Target, the thioredoxin domain of bovine mitochondrial thioredoxin: TFNIQDGPDFQDRVVNSETPVVVDFHAQWCGPCKILGPRLEKVVAKQHGKVVMAKVDIDDHTDLALEYEVSAVPTVLAMKNGDVVDKFVGIKDEDQLEAFLKKLIG

Starting antibody Fv, with heavy (HC) and light (LC) chains each numbered sequentially: VH: QVQLVQSGAEVKKPGASVKVSCKASGYTFTNYAINWVRQAPGQGLEWMGEITTSYDFTYYDEKFQGRVTMTRDTSISTAYMELSRLRSDDTAVYYCARQDLLTGGGSDYWGQGTTVTVSS VL: DIQMTQSPSFLSASVGDRVTITCRASQSVRKYLAWYQQKPEKAPKRLIYKASTLDSGVPSRFSGSGSGTEFTLTISSLQPEDFATYYCQQTDGQSHTFGQGTKLEIK

Here is the predicted structure of the unmutated complex.
């Protein structure tokens, strides 16, 4: 799990990643984000490196939120080979997150 | 046009419950939270809690914990606030208000308010 | 809950005056503070969010500043339609608490 620092960081570690990436758009003022974040980290850890998790704080990266059409937090993108292949808004339980990751890991 | 239209005024006795509805139109309901705020006669605004409409996440201010329940029905773009075990100091205008789930900037659109009067 | 204290509670001013209202938080709310205007028998209207960003359609005579624990709302040249009650609200905490309000009256 890593926090995105800027646009070039996102390009390098997410868009150009050889490993599928889940991107968690969040904010510190977002109550639901505090529940989803740790839960998603736990489920990603179970995948033994087959997927990595990137965190984007929307207060620091409004440009990325606009580019990827993020309209609410939390929003999670499933990204593979630089493309968004799935997304969801809000809280999911562990089973729902595992299903979401299976589509990405495939 | 964004609109939040609330249910009509209510008169209740102490000990009863009230449920206020807030119907949203003119925007994607699930992209925003709904906040509930009340204002007693001649008094200031008091934040009661929030519900995130895309998923059933709620947070209530401590003052109302145990007496308030906030729900929503996404099929009709409607949020609800129910306050139980009413007492005379619950007499107030109750507002629903929309909160952007992206900026953290408070409430940009408000319902017209619902007057709830609690008297014996 | 984060306590929000506005000062003054009442303010009497004339058309054309420069008016400043202060809001203090019991702990840092970073920049997550909004300002609202409320006229009698009406719902509040947001003027400013994230301390200094004007809402669409709000006249430029309104401005906000501050961060952390102290914030100000300024009206640079008071107009007749500005006589109202003003509230601050923090949105950084789990509860989104309001200040007690500042009633702005005509002198």
């Amino acid at each position: 799990t890593f926090n995105i620092q800027d646009g070039p960081d996102f390009q390098d570690r997410v868009v150009n990643s050889e490993t599928p990436v889940v991107v968690d758009f969040h904010a510190q003022w977002c109550g639901p984000c505090k529940i989803l974040g740790p839960r998603l980290e736990k489920v990603v850890a179970k995948q033994h490196g087959k997927v990595v998790m990137a965190k984007v704080d929307i207060d620091d990266h409004t440009d990325l939120a606009l580019e990827y059409e993020v309209s609410a937090v939390p929003t999670v993108l499933a990204m593979k080979n630089g493309d968004v292949v799935d997304k969801f808004v809000g809280i999911k339980d562990e089973d729902q997150l595992e299903a979401f990751l299976k589509k990405l890991i495939g | 046009q964004v609109q939040l239209v609330q249910s009509g005024a209510e008169v209740k006795k102490p000990g009863a419950s009230v449920k206020v509805s807030c119907k949203a139109s003119g925007y994607t309901f699930t992209n925003y939270a709904i906040n509930w705020v009340r204002q007693a006669p001649g008094q200031g605004l008091e934040w009661m809690g929030e519900i995130t409409t895309s998923y059933d996440f709620t947070y209530y201010d401590e003052k109302f914990q145990g007496r308030v329940t906030m729900t929503r029905d996404t099929s009709i773009s409607t949020a609800y606030m129910e306050l139980s075990r009413l007492r005379s100091d619950d007499t107030a205008v109750y507002y629903c208000a929309r909160q952007d789930l992206l900026t953290g900037g408070g409430s940009d659109y408000w319902g017209q308010g619902t007057t709830v009067t609690v008297s014996s | 809950d984060i306590q929000m204290t506005q000062s003054p509670s009442f303010l009497s001013a004339s058309v054309g005056d420069r008016v400043t209202i202060t809001c203090r938080a019991s702990q840092s709310v970073r920049k997550y503070l909004a300002w609202y205007q409320q006229k009698p028998e009406k719902a509040p209207k947001r003027l400013i969010y994230k301390a200094s960003t004007l809402d669409s359609g709000v006249p430029s005579r309104f401005s906000g500043s501050g961060s952390g624990t102290e914030f100000t709302l300024t009206i640079s040249s008071l107009q007749p339609e500005d006589f109202a009650t003003y509230y601050c609200q923090q949105t950084d905490g789990q509860s989104h608490t309001f200040g007690q309000g500042t009633k702005l009256e005509i002198k």

Every structure and outcome here is a computed view of the interface, and none comes from an experiment.

## Variant 1: HC D100

HC D100→Q, in CDR-H3, scores below the starting design, which stays the current lead. The aspartate has no stable contact with the target, yet with glutamine the antibody cannot be placed reliably. The contacts do not explain this, though the aspartate may help shape the loop.

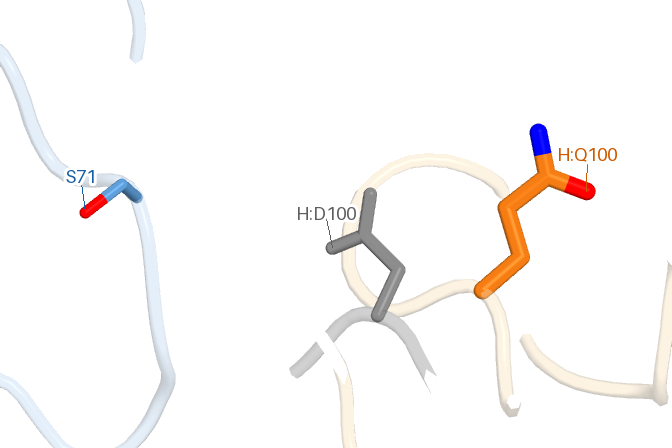
HC D100→Q near target S71, with the old side chain in gray, the new one in orange and target residues in blue. Only one of the repeated predictions is pictured each time, with dashes for its possible hydrogen bonds; a bond that most other predictions lack is treated as absent in the text.

## Variant 2: HC L102

The calculation disfavors HC L102→H, also in CDR-H3. Leucine rests against target I58, V70, S71 and A72, while histidine leaves the complex without a well-defined arrangement. A polar ring is probably a poor match for this largely aliphatic patch.

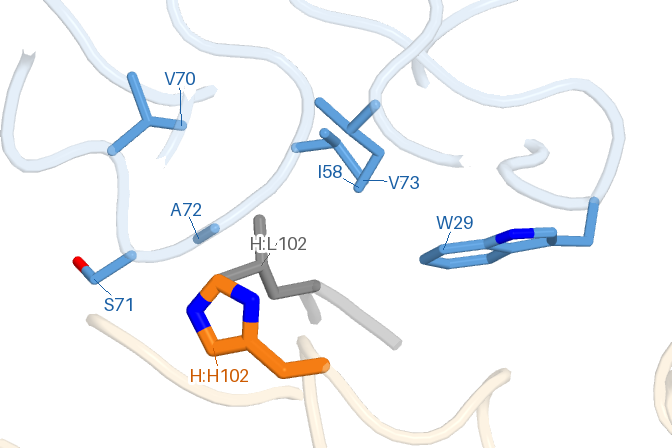
HC L102→H laid onto the current lead's pose, among target I58, V70, S71 and A72.

## Variant 3: HC L101

With HC L101→I in CDR-H3, predicted binding is reduced. Leucine lies against target A72, and its backbone hydrogen-bonds to that of target V73. Isoleucine is similarly hydrophobic but yields no dependable pose, perhaps because branching next to the main chain disturbs this pairing.

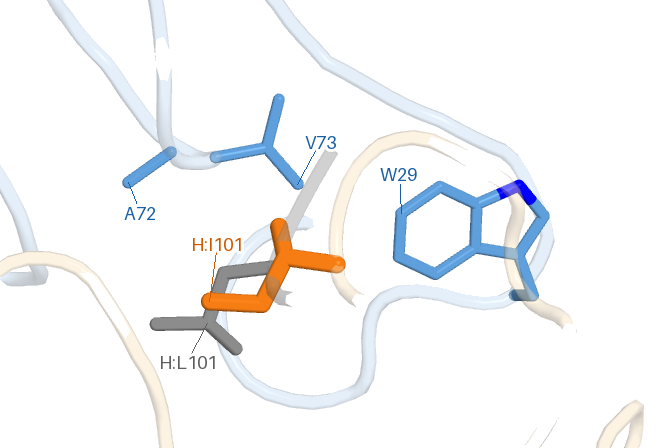
HC L101→I beside target W29, A72 and V73.

## Variant 4: HC L102

HC L102→Y scores below the current lead. Leucine's fit against target I58 and V70 to A72 gives way to an uncertain placement. As with histidine, a flat ring with a polar group seems less suitable here than a compact aliphatic side chain.

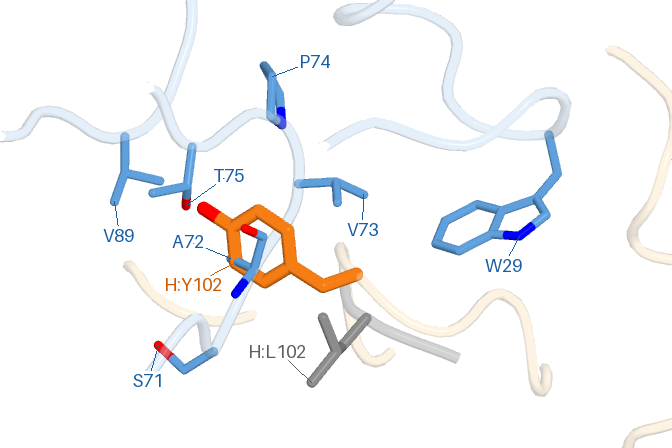
HC L102→Y superimposed on the current lead's pose, with target W29, S71, A72, V73 and P74.

## Variant 5: HC L101

The modelled interface deteriorates with HC L101→Y. The pose is too uncertain to say whether the contacts with target A72 and V73 survive. Since both an isomer and a larger aromatic fare worse, leucine's particular shape appears to matter.

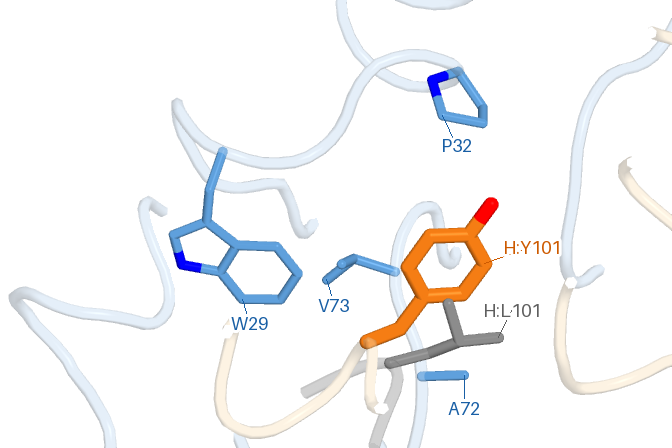
HC L101→Y with target W29, P32, A72 and V73.

## Variant 6: HC D100 and LC R30

HC D100→E + LC R30→K, in CDR-H3 and CDR-L1, is disfavored by the calculation. In the current lead, the arginine touches and hydrogen-bonds to target Q28, while the aspartate makes no lasting contact. Both mutations preserve charge, yet no convincing complex emerges. Side-chain geometry probably matters at one or both sites, but their effects cannot be separated.

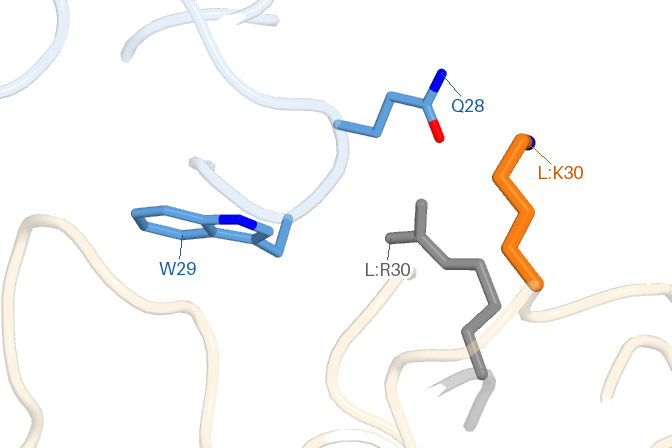
LC R30→K next to target Q28 and W29.

## Variant 7: HC T52 and HC Y55

HC T52→Y + HC Y55→F, both in CDR-H2, scores far above the starting design and becomes the current lead. Threonine only grazes target P32, whereas the new tyrosine packs against it. HC F55 keeps target P32, G90 and I91 and exchanges V89 for P74. Elsewhere, HC L102 loses touch with target V70.

Aromatic faces pack well on proline rings, and removing the hydroxyl at HC 55 may let that ring settle into a nonpolar site. The gain belongs to the pair, since neither mutation is tested alone.

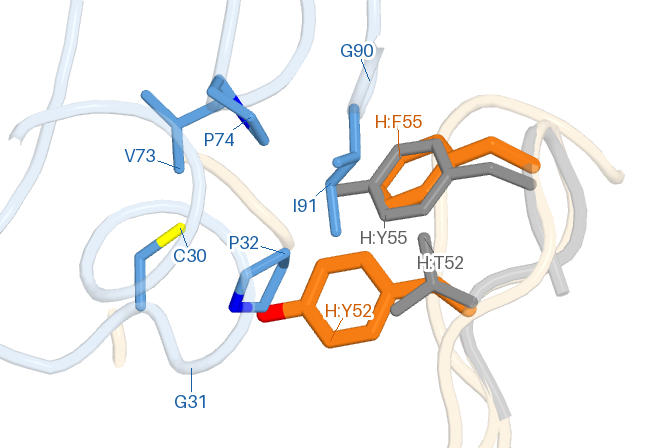
HC T52→Y + HC Y55→F around target P32, P74, G90 and I91.

## Variant 8: HC N31 and HC F55

Predicted binding is sharply reduced by HC N31→D + HC F55→Y. In CDR-H1, the asparagine's hydrogen bond to target S71 disappears, and aspartate finds no steady partner. Tyrosine at HC 55 retains target P32, G90 and I91 but loses P74. That fits a hydroxyl being unwelcome there, although the new negative charge could also be responsible.

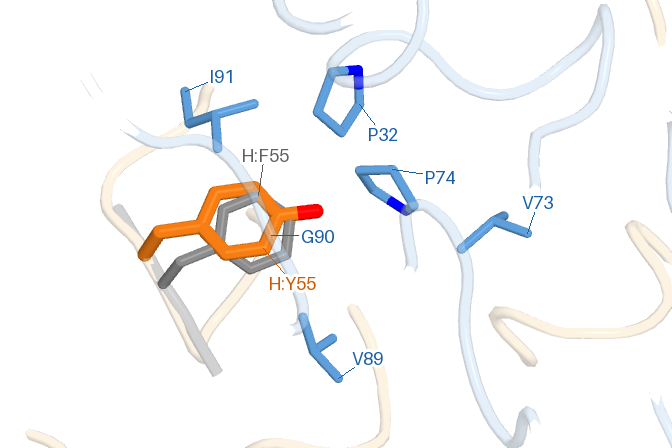
HC F55→Y among target P32, P74, V89, G90 and I91.

## Variant 9: HC S54 and LC Y32

HC S54→I + LC Y32→K, in CDR-H2 and CDR-L1, leaves predicted binding essentially unchanged and is not kept. Isoleucine packs against target V89, which serine hardly reaches. Lysine preserves tyrosine's contacts with target W29 and D59, replacing the hydrogen bond to D59 with a salt bridge.

LC R30 also pairs with target D59, but LC D92 now sits close to that like charge. Repulsion and the cost of desolvating charges may offset the added contacts.

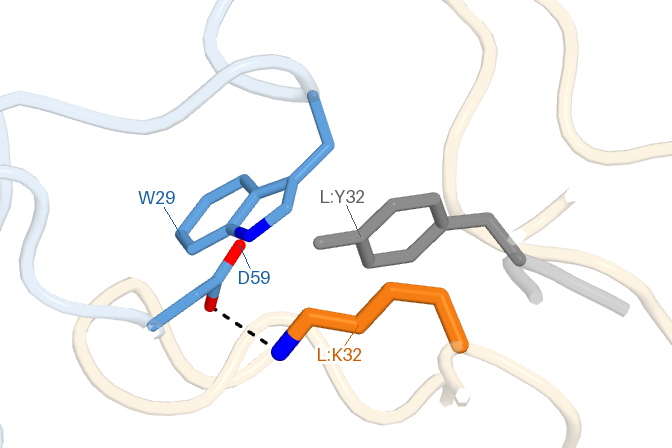
LC Y32→K facing target W29 and D59.

## Variant 10: HC N31

HC N31→S scores about level with the current lead, so asparagine stays. The shorter serine gives up the hydrogen bond to target S71 and only brushes it. That bond seems to contribute little, so its loss alone is unlikely to explain variant 8.

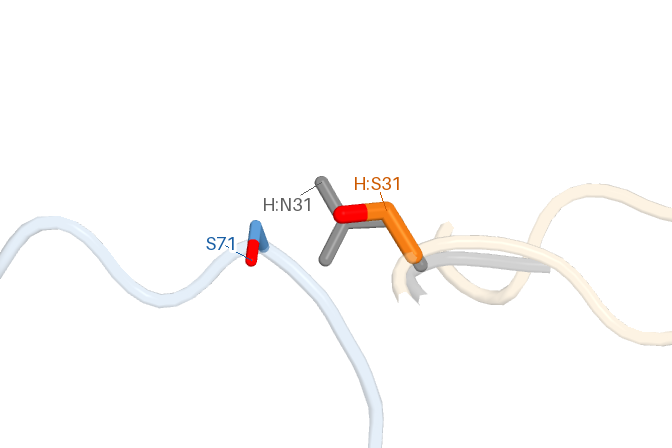
HC N31→S beside target S71.

## Variant 11: HC F57

The modelled interface improves with HC F57→Y in CDR-H2, and the mutation is carried forward. The ring still covers target G31, P32 and I35 and now reaches I91, while HC L102 regains target V70. No hydrogen bond to the target appears for the hydroxyl, so the benefit may come from extra reach or a small shift in seating.

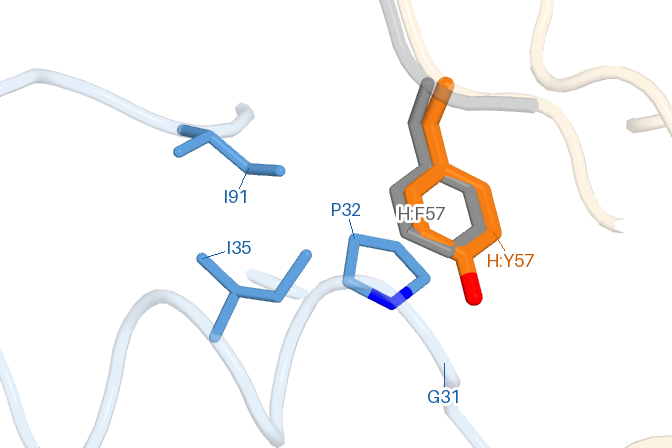
HC F57→Y against target G31, P32, I35 and I91.

## Variant 12: HC Y52 and LC D92

HC Y52→N + LC D92→Y scores below the current lead. Asparagine loses the ring's packing on target P32. In CDR-L3, aspartate only skims target W29 and K34, whereas tyrosine makes a backbone hydrogen bond with K34. The lost packing plausibly outweighs that bond, but either mutation could carry the cost.

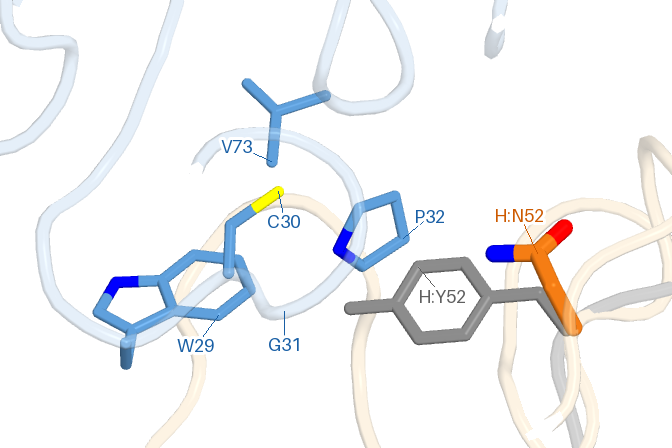
HC Y52→N near target W29, G31, P32 and V73.

## Variant 13: HC F55

With HC F55→L, predicted binding is reduced. Leucine holds on to target G90 and I91 but reaches neither P32 nor P74. Hydrophobicity alone appears insufficient, and it probably takes the breadth of a ring to span the prolines.

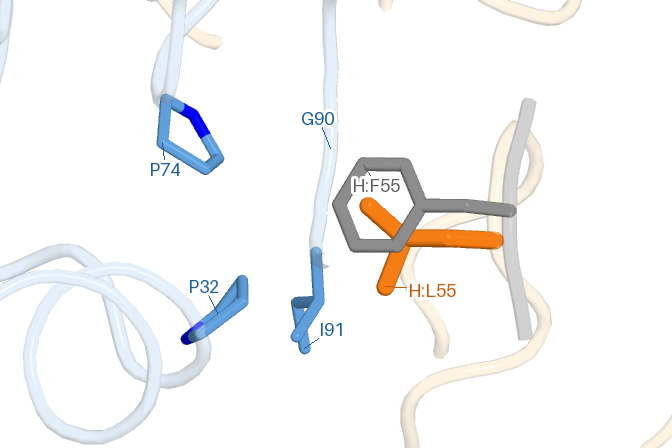
HC F55→L with target P32, P74, G90 and I91.

## Variant 14: HC G104

HC G104→E, in CDR-H3, is strongly disfavored by the calculation. Glycine makes only glancing contact with target W29, and the glutamate variant has no reliable placement. Crowding, repulsion from target D59 or the loss of a backbone shape that needs glycine could each account for this.

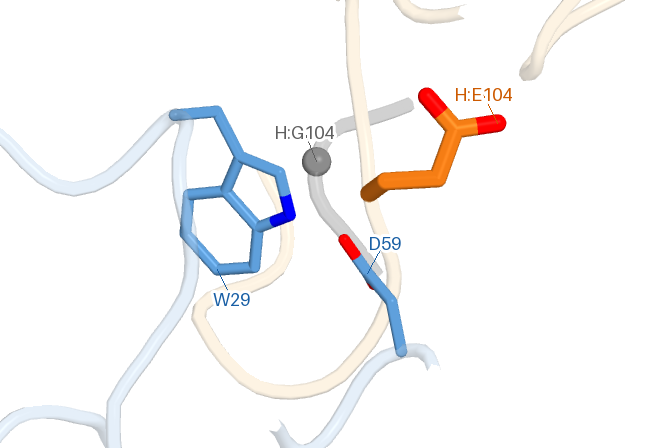
HC G104→E near target W29 and D59.

## Variant 15: LC R30

The calculation favors LC R30→S in CDR-L1, which joins the current lead. Serine gives up arginine's packing and hydrogen bond with target Q28, and LC D92 takes over as a hydrogen-bond partner. HC L102 meanwhile loses target I58 and A72. A smaller residue may let CDR-L3 approach target Q28, though the contacts alone do not explain a net gain.

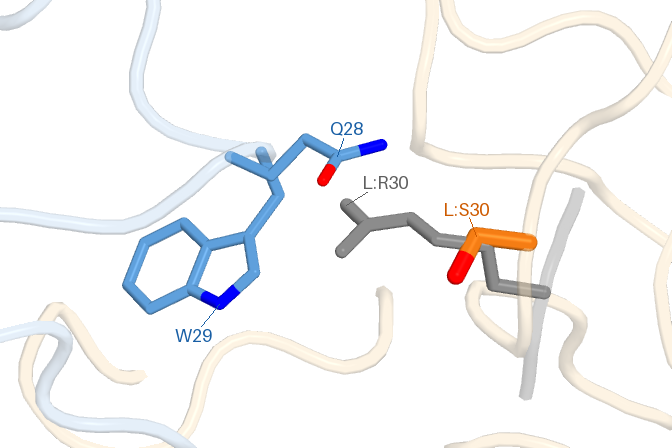
LC R30→S beside target Q28 and W29.

## Variant 16: LC T91

The modelled interface deteriorates with LC T91→L in CDR-L3. Both side chains scarcely touch target W29, so the added hydrophobic surface brings no new packing. The contacts offer no reason for the decline.

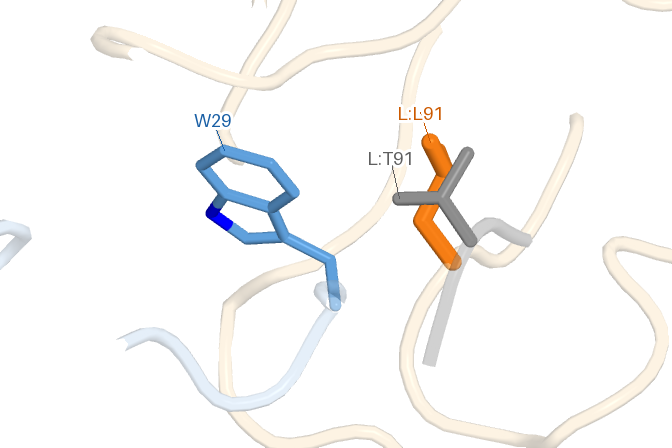
LC T91→L near target W29.

## Variant 17: LC T91

LC T91→Q scores above the current lead and replaces it. Contact with target W29 remains marginal, which suggests an indirect effect. A longer polar side chain might support the neighboring antibody loops in a way that leucine cannot.

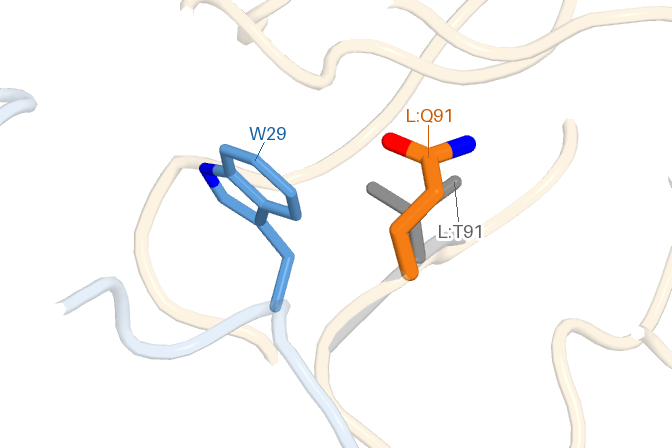
LC T91→Q alongside target W29.

## Variant 18: LC Q91

Predicted binding is greatly reduced with LC Q91→I. Isoleucine, like glutamine, only grazes target W29, and HC F55 even gains contact with target V89, so the contacts do not account for the drop. Together with the leucine result, this suggests that LC 91 prefers a polar side chain.

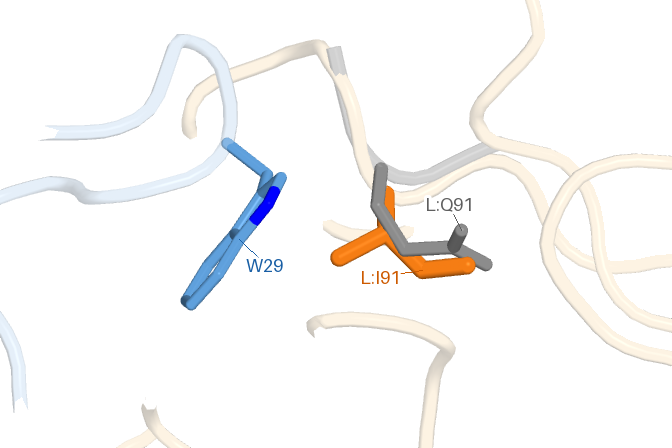
LC Q91→I next to target W29.

## The final lead

Variant 17 is the best overall and scores far above the start, with a confidently predicted interface. It carries HC T52→Y + HC Y55→F + HC F57→Y + LC R30→S + LC T91→Q.

Final sequence: VH: QVQLVQSGAEVKKPGASVKVSCKASGYTFTNYAINWVRQAPGQGLEWMGEIYTSFDYTYYDEKFQGRVTMTRDTSISTAYMELSRLRSDDTAVYYCARQDLLTGGGSDYWGQGTTVTVSS VL: DIQMTQSPSFLSASVGDRVTITCRASQSVSKYLAWYQQKPEKAPKRLIYKASTLDSGVPSRFSGSGSGTEFTLTISSLQPEDFATYYCQQQDGQSHTFGQGTKLEIK

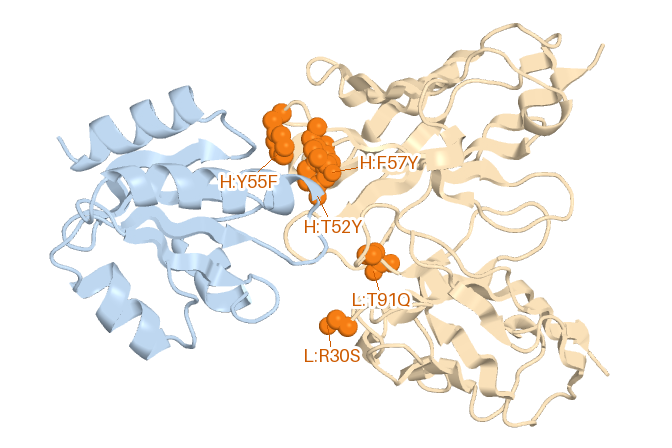
The whole final complex, with the target in pale blue, the binder in pale orange and side chains that differ from the start as orange spheres.

## What the predictions favor

The predictions favor an aromatic CDR-H2 over the nonpolar surface around target P32. HC Y52 rests on that proline, HC F55 spans it and target P74, G90 and I91, and HC Y57 covers the helix at target G31, P32 and I35. Tyrosine is preferred to phenylalanine at HC 57. The reverse seems true at HC 55, although that comparison, like the case for HC Y52, rests on paired mutations.

In CDR-H3, they favor leucine at HC 101, with its backbone paired to target V73, and at HC 102, which ends up against target L66 and S71. HC D100 and HC G104 are best retained despite their scant contact.

The light chain meets the more polar side. LC Y32 packs on target Q28 and W29 and hydrogen-bonds to D59, LC K50 forms a salt bridge with target D59, and LC D92 hydrogen-bonds to target Q28 and K34. Around them, the calculation prefers a small serine at LC 30 and a polar glutamine at LC 91.

The predictions argue against rings at HC 101 or 102, isoleucine at HC 101, leucine at HC 55, glutamate at HC 104 and aliphatic side chains at LC 91.